# Point mutations in a nanobody against the ribonuclease P protein

The target was the ribonuclease P protein component from Peptostreptococcaceae.

Target sequence: MDFEMLKKDKEFKYLYSRGKSFANKKLVMYYTYTKSDVPKIGISVSKKVGKAITRNYLRRIIKENLRNRQDLKKNINMIIIVRVGADDLDYRSMGKSLSHLFNKCKLTVNNKGDE

Starting nanobody, numbered sequentially along the chain: EVQLVESGGGLVQPGGSLRLSCAASGRTFSVYALAWYRQAPGKGRELVAGISVIGITSYADSVKGRFTISRDNAKNTLYLQMNSLRPEDTAVYYCVASQEMRVRGGLIEPEGEPYWGQGTLVTVSS

Backbone model:
């Protein structure tokens, strides 16, 4: 899907201070609904997770997973935080972990439960 | 599923200190946002302190500078260090956990269907 990156410190602070969050063993997601139809996505990978090469790889596979799916609501902004101990994720396992967050928080569209 | 058991409550004089513990069993503790609530006699429950899954803390104004919330994910334990205790701190203290949380009024609030402990009584009396 198309999305913009969160860039401004204000936008991160807003999500941390006003957003909802959900956590699994690998990731934490902060999110909020917006009036925009273009999602803004922030990605945070602490230095404790690994070396710069590893952190950049994890950011890249998160972005690719989000670009390669079309089933997310567009009126959301989110931050994805990679937890310590999640440096073993690859493209496919990252996709599963992201889907767990999105399903639990009801951020997908075209669900049969939309009626 | 998680079960929460508080301990460390008791009788203490004003100005004293107590350390509350909340032991968790069942699922991995590290996925939970955690909080301490308290309920004084004849009053509703109030949020005292919260801590996120990533260690961000928050405190009610009435306890700032006196209470410290902390977590040890390796021991599946939440703590509340209570210093400079006052008679108005007398309450049953509850440990609360949820995978969902919201920040409201600057306070980390577990949300969704949180798990609650049974409570531990703290009495501050001269």
């Amino acid at each position: 899907m198309d999305f913009e990156m969160l860039k401004k410190d204000k936008e991160f602070k807003y999500l941390y201070s006003r957003g909802k969050s959900f956590a699994n063993k690998k990731l934490v997601m902060y999110y909020t609904y917006t009036k925009s139809d273009v999602p803004k996505i922030g990605i945070s990978v602490s230095k404790k997770v690994g070396k710069a090469i590893t952190r950049n790889y994890l950011r890249r596979i998160i972005k690719e997973n989000l670009r390669n799916r079309q089933d997310l609501k567009k009126n959301i902004n989110m931050i994805i935080i990679v937890r310590v101990g999640a440096d073993d994720l690859d493209y496919r396992s990252m996709g599963k972990s992201l889907s767990h967050l999105f399903n639990k928080c009801k951020l997908t569209v075209n669900n049969k439960g939309d009626e | 599923e998680v079960q929460l058991v508080e301990s460390g409550g008791g009788l203490v004089q004003p100005g004293g200190s107590l350390r509350l513990s909340c032991a968790a069993s069942g699922r991995t503790f590290s996925v939970y946002a955690l909080a301490w609530y308290r309920q004084a006699p004849g009053k509703g429950r109030e949020l005292v302190a919260g801590i996120s899954v990533i260690g961000i803390t928050s405190y009610a104004d009435s306890v700032k500078g006196r209470f410290t919330i902390s977590r040890d994910n390796a021991k599946n334990t939440l703590y509340l260090q209570m210093n400079s205790l006052r008679p108005e701190d007398t309450a049953v203290y509850y440990c609360v956990a949820s995978q969902e949380m919201r920040v409201r009024g600057g306070l980390i609030e577990p949300e969704g269907e949180p798990y609650w402990g049974q409570g531990t009584l703290v009495t501050v009396s001269s």

All structures and binding effects here were computed rather than measured, so read them as predictions.

## R102Y

R102Y left the nanobody a weaker predicted binder than the starting design, which remained the template (the best design so far). In the binder's CDR3, R102 had only grazed target G19. The tyrosine mutant could not be placed reliably on the target. Such a light contact did not explain the loss, though the swap did replace a flexible, charged side chain with a bulky ring.

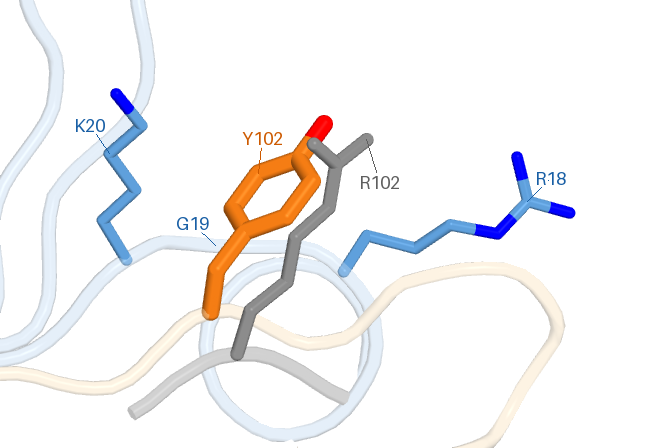
R102Y, with the old side chain in gray, the new one in orange, and target residues R18, G19 and K20 in blue. Here and below, any dashes link polar atoms that lie close in one sampled model; only those that persist from model to model count as bonds in the text.

## Q99R

The binder with Q99R was predicted to underperform the template. Q99, also in CDR3, had rested against target F22 and hydrogen-bonded to the backbone of target A23. With arginine, no dependable complex emerged. A glutamine amide can both donate and accept hydrogen bonds, whereas arginine's longer, charged side chain only donates, so it may have been a poor match for that stretch of backbone.

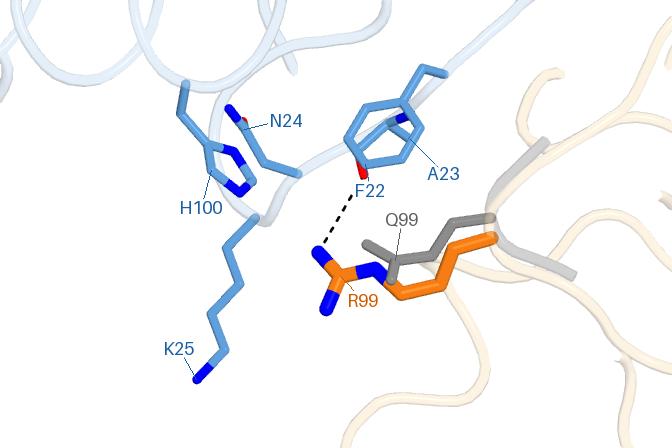
Q99R with target residues F22, A23, N24 and K25.

## V53I

When V53I was modeled, the complex was destabilized. V53 in CDR2 had sat against the small hydrophobic side chains of target A23 and V28, and the mutant's binding geometry was uncertain. Isoleucine keeps valine's branching and nonpolar character while adding just one carbon, which suggested that space here was tight.

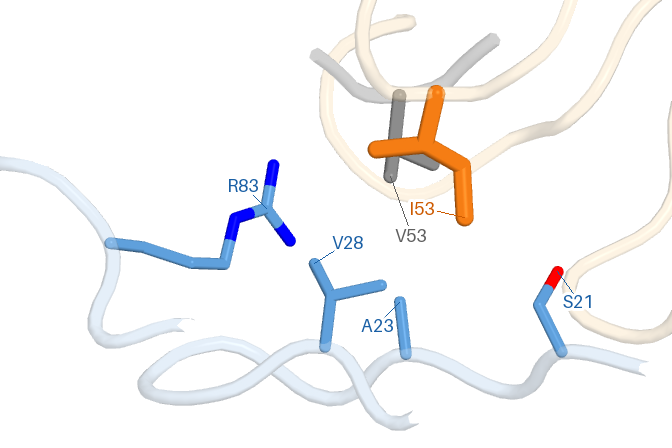
V53I alongside target S21, A23, V28 and R83.

## S30A

The computed effect of S30A on binding was unfavorable. S30 in CDR1 had hydrogen-bonded to target R83 through its own backbone, which alanine should also be able to do, yet the mutant had no convincing bound arrangement. The serine hydroxyl may have helped shape the loop, but the contacts offered no explanation.

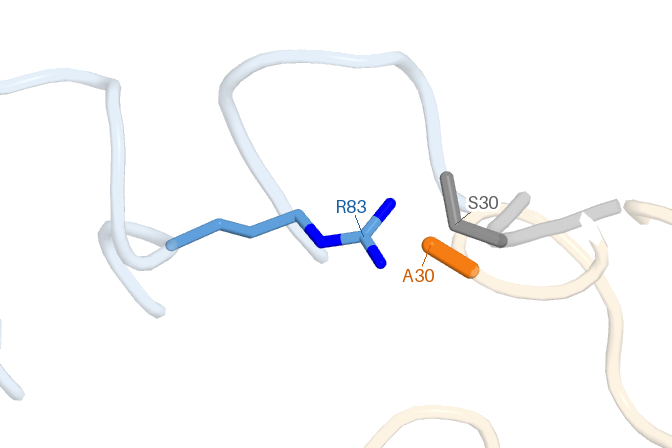
S30A and target residue R83.

## V103R

In the V103R mutant, predicted recognition of the target was intact. V103 in CDR3 had leaned on target S17. Arginine kept that contact and added a hydrogen bond to the backbone of target Y16. The cost of ordering a long side chain and stripping away its water may have offset the new bond. With no clear gain, the template kept valine.

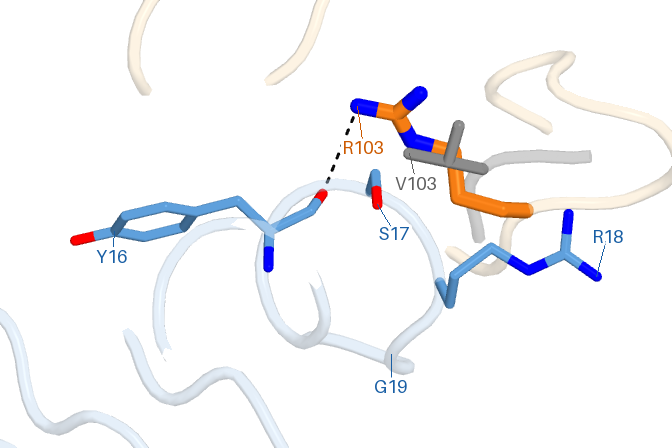
V103R with target residues Y16, S17, R18 and G19.

## V53W

V53W made the nanobody a weaker binder in the prediction. Valine's fit against target A23 and V28 gave way to a complex too uncertain to interpret. Tryptophan is far larger than isoleucine, so the result agreed with the idea that this CDR2 position had little room for extra bulk.

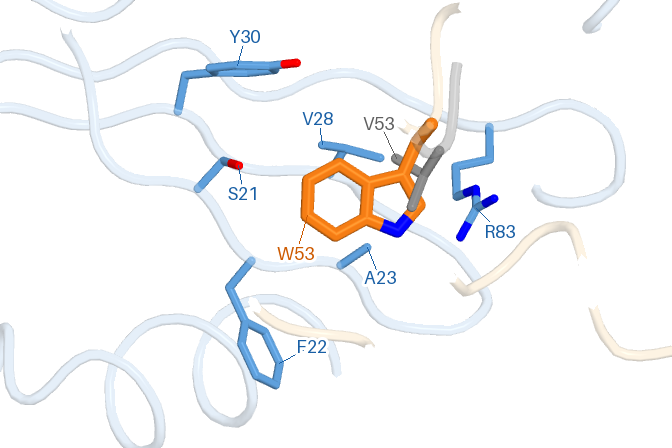
V53W among target A23, V28, Y30 and R83.

## V31L

The binder with V31L roughly matched the template in predicted binding and was not carried forward. V31 in CDR1 had lain against N24 and K25 in a target loop, and leucine did the same. These polar neighbors probably offered little additional hydrophobic surface for a larger side chain to cover.

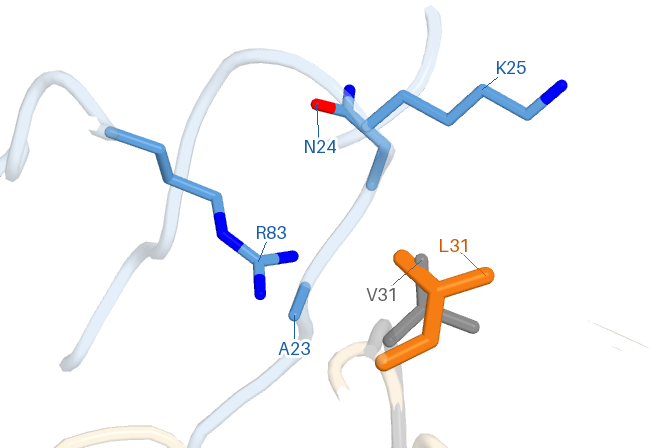
V31L with target residues A23, N24, K25 and R83.

## Q99E

Modeling Q99E gave a less stable complex. No trustworthy binding mode replaced glutamine's contacts with target F22 and A23. Glutamate has nearly the same shape as glutamine, so size was an unlikely cause. More plausibly, the site disfavored a negative charge or needed the amide's hydrogen bond donor.

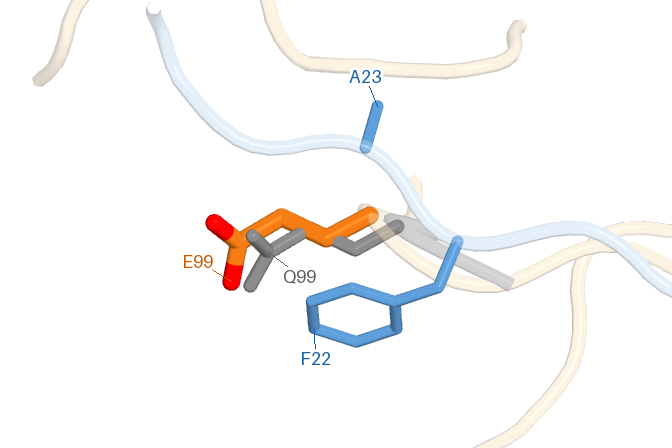
Q99E beside target F22 and A23.

## V31I

V31I had essentially no computed effect on binding, and valine stayed in the template. Like valine and leucine, isoleucine contacted target N24 and K25. The same substitution had hurt at binder position 53, so tolerance for an extra carbon evidently depended on the surroundings.

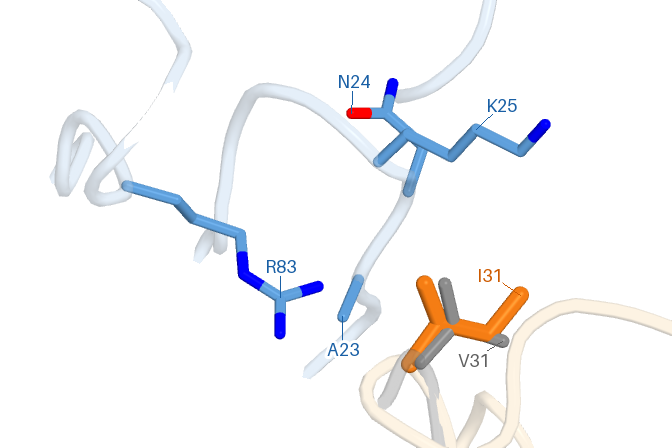
V31I alongside target A23, N24, K25 and R83.

## Q99D

In the Q99D mutant, predicted recognition was poorer, and the nanobody's position on the target was left unresolved. Aspartate carries glutamate's charge on a shorter side chain. It likewise lacks the amide donor, and it may have been less able to cover target F22 or reach the A23 backbone as glutamine had.

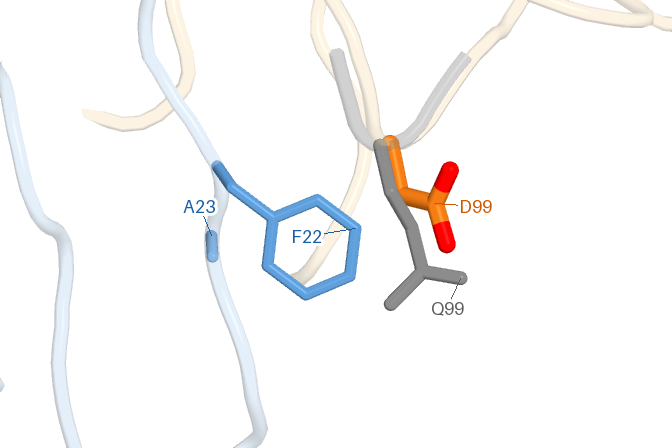
Q99D with target residues F22 and A23.

## S30W

S30W left the nanobody with weaker expected binding. No well-defined complex showed whether the binder's backbone hydrogen bond to target R83 survived. Since both small alanine and large tryptophan fared worse, crowding alone seemed insufficient as a reason. A preference for serine's polarity or its influence on CDR1 shape would fit both results.

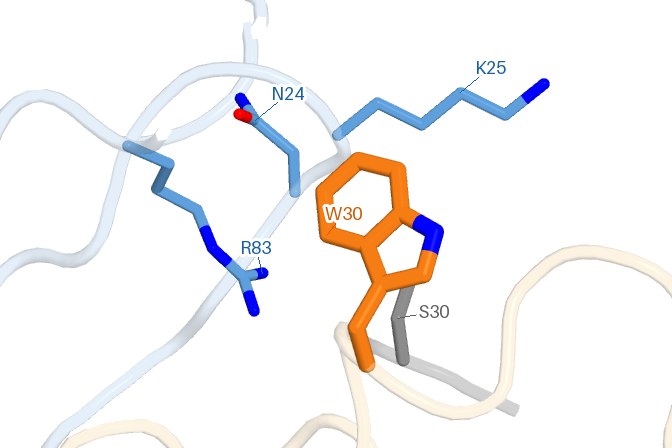
S30W with target residues N24, K25 and R83.

## V53T

The binder with V53T performed about as well as the template in the prediction, so valine was retained. Threonine only brushed target A23, V28 and R83, where valine had made firmer contact with the first two. It is close to valine in size and shape but carries a hydroxyl, which suggested that compactness mattered more here than strict hydrophobicity.

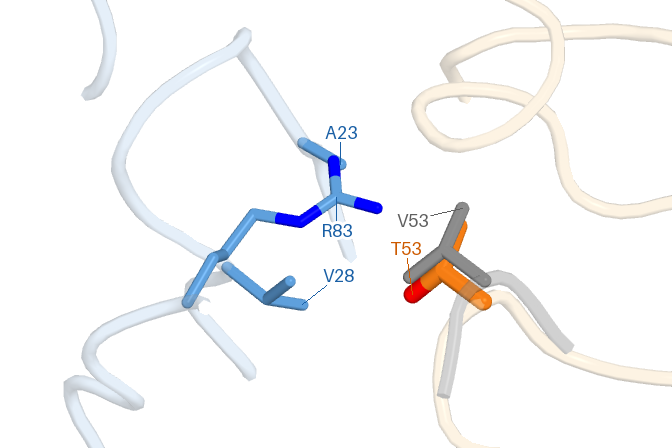
V53T beside target A23, V28 and R83.

## Q99K

When Q99K was modeled, the complex lost stability. Lysine gave no credible docked structure to compare with glutamine's hold on target F22 and A23. Both positive and negative replacements had now fared worse, pointing to a preference for the neutral amide. Without another neutral residue for comparison, however, the cost of charge could not be separated from the loss of glutamine's particular geometry.

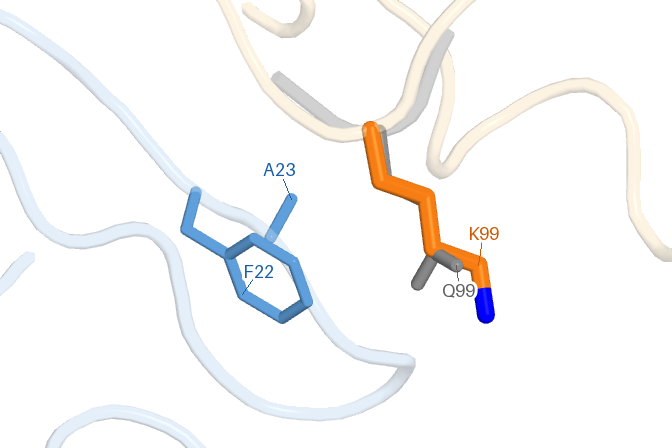
Q99K alongside target F22 and A23.

## E100Y

The predicted effect of E100Y on binding was strongly favorable, and this mutant became the template. E100 in CDR3 had rested on target F22. Tyrosine preserved that contact and added a hydrogen bond to the backbone of K104, in a target helix, while binder M101 lost its packing against target S21.

An aromatic ring was probably a better neighbor for phenylalanine than a carboxylate, which is costly to remove from water. Tyrosine's hydroxyl could also reach a polar partner farther away, letting one side chain do both jobs.

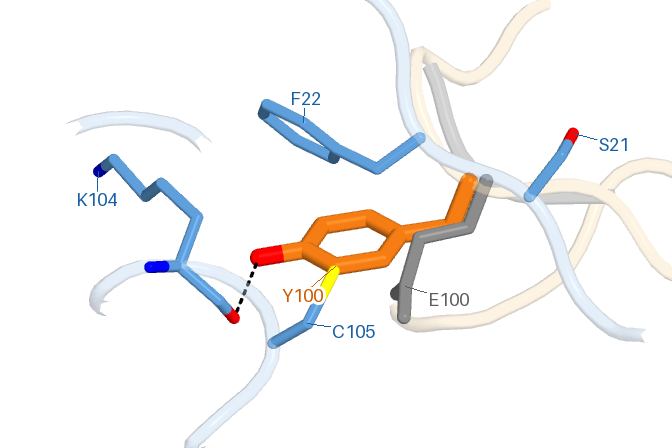
E100Y with target residues S21, F22, K104 and C105.

## M101A

In the M101A mutant, predicted recognition was far better than in the E100Y template, and both mutations were carried forward. M101 in CDR3 had touched target Y30 and formed a backbone-to-backbone hydrogen bond with S21 on a target strand. Alanine kept the hydrogen bond but gave up the Y30 contact. A salt bridge between binder E111 and target K20 also disappeared.

Those losses did not account for the large gain. One possibility was that methionine had been awkward to accommodate, and that alanine let the CDR3 backbone settle more comfortably against the strand.

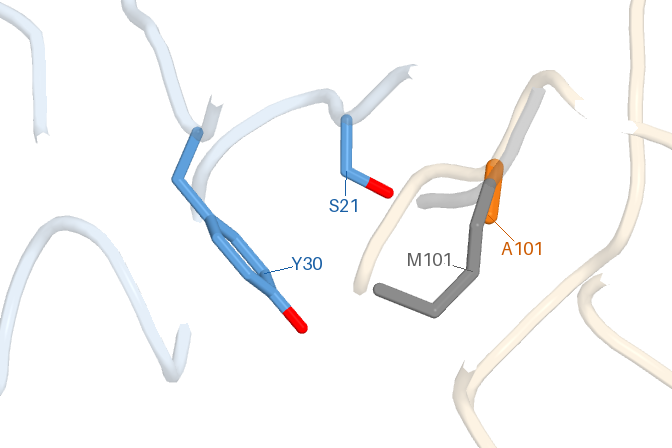
M101A beside target S21 and Y30.

## V53E

V53E left the nanobody a weaker predicted binder than the E100Y/M101A template and was dropped. In that template, V53 contacted target A23, while glutamate reached both A23 and V28. Elsewhere, binder S30 gained a hydrogen bond to target R83, and binder V103 gained contact with target R18. Putting a larger, charged group against a small hydrophobic patch probably cost more than those additions returned.

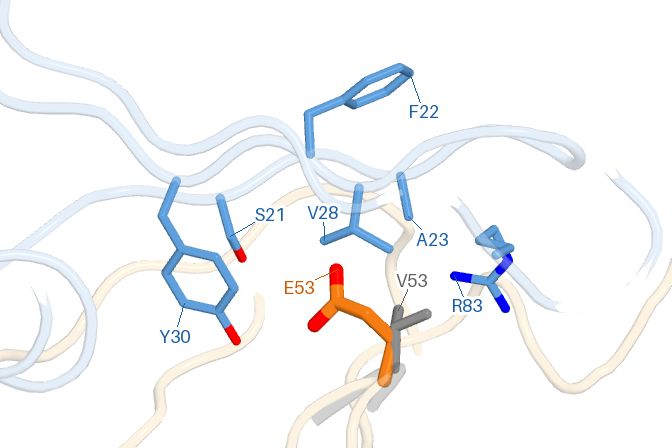
V53E among target A23, V28, Y30 and R83.

## E111Y

The binder with E111Y was predicted to outbind the template and replaced it. E111 in CDR3, having lost its salt bridge with M101A, only skimmed target K20. Tyrosine made similarly faint contact with target K20 and Y31. Removing a charge that no longer had a close partner may have helped, but such marginal contacts left the cause unclear.

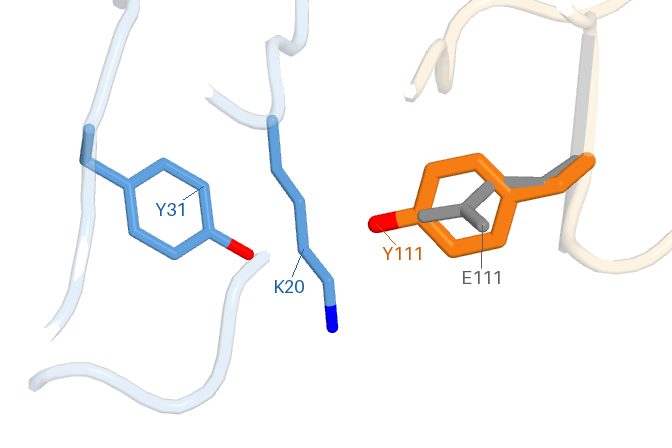
E111Y with target residues K20 and Y31.

## The resulting design and what the predictions favored

The best design combined E100Y, M101A and E111Y, all in CDR3. Its predicted binding was far better than that of the starting nanobody, and its interface was modeled with confidence.

Final sequence: EVQLVESGGGLVQPGGSLRLSCAASGRTFSVYALAWYRQAPGKGRELVAGISVIGITSYADSVKGRFTISRDNAKNTLYLQMNSLRPEDTAVYYCVASQYARVRGGLIEPYGEPYWGQGTLVTVSS

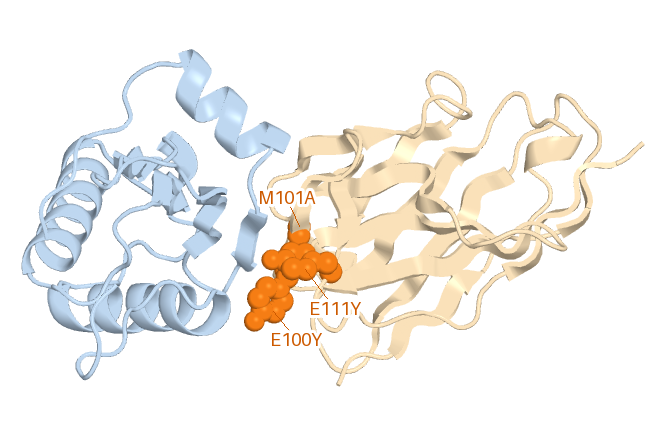
The whole final complex, with the target in pale blue, the binder in pale orange, and the side chains changed by E100Y, M101A and E111Y as orange spheres.

The predictions favored a CDR3 that lay along the target strand from S21 to A23. Binder Q99 and A101 made backbone hydrogen bonds to it, Q99 and Y100 both pressed against target F22, and Y100 also reached the backbone of target K104. The preferred side chains were glutamine at 99, tyrosine at 100 and a small alanine at 101. Tyrosine was also preferred to glutamate at 111, at least with the other two mutations present.

Around that core, the models favored keeping binder S30 by target R83, keeping binder R102, and using a compact valine or threonine at 53 by target A23. In CDR2, I54 contacted target Y16, Y30 and I81, and I56 contacted target Y16, though neither isoleucine was varied. There was more freedom at binder position 31, where valine, leucine and isoleucine all served against target N24 and K25, and at 103, where valine and arginine both suited target S17.

The changes to avoid, according to these predictions, were a charge of either sign at binder position 99, side chains larger than valine at 53, alanine or tryptophan at 30, and tyrosine at 102.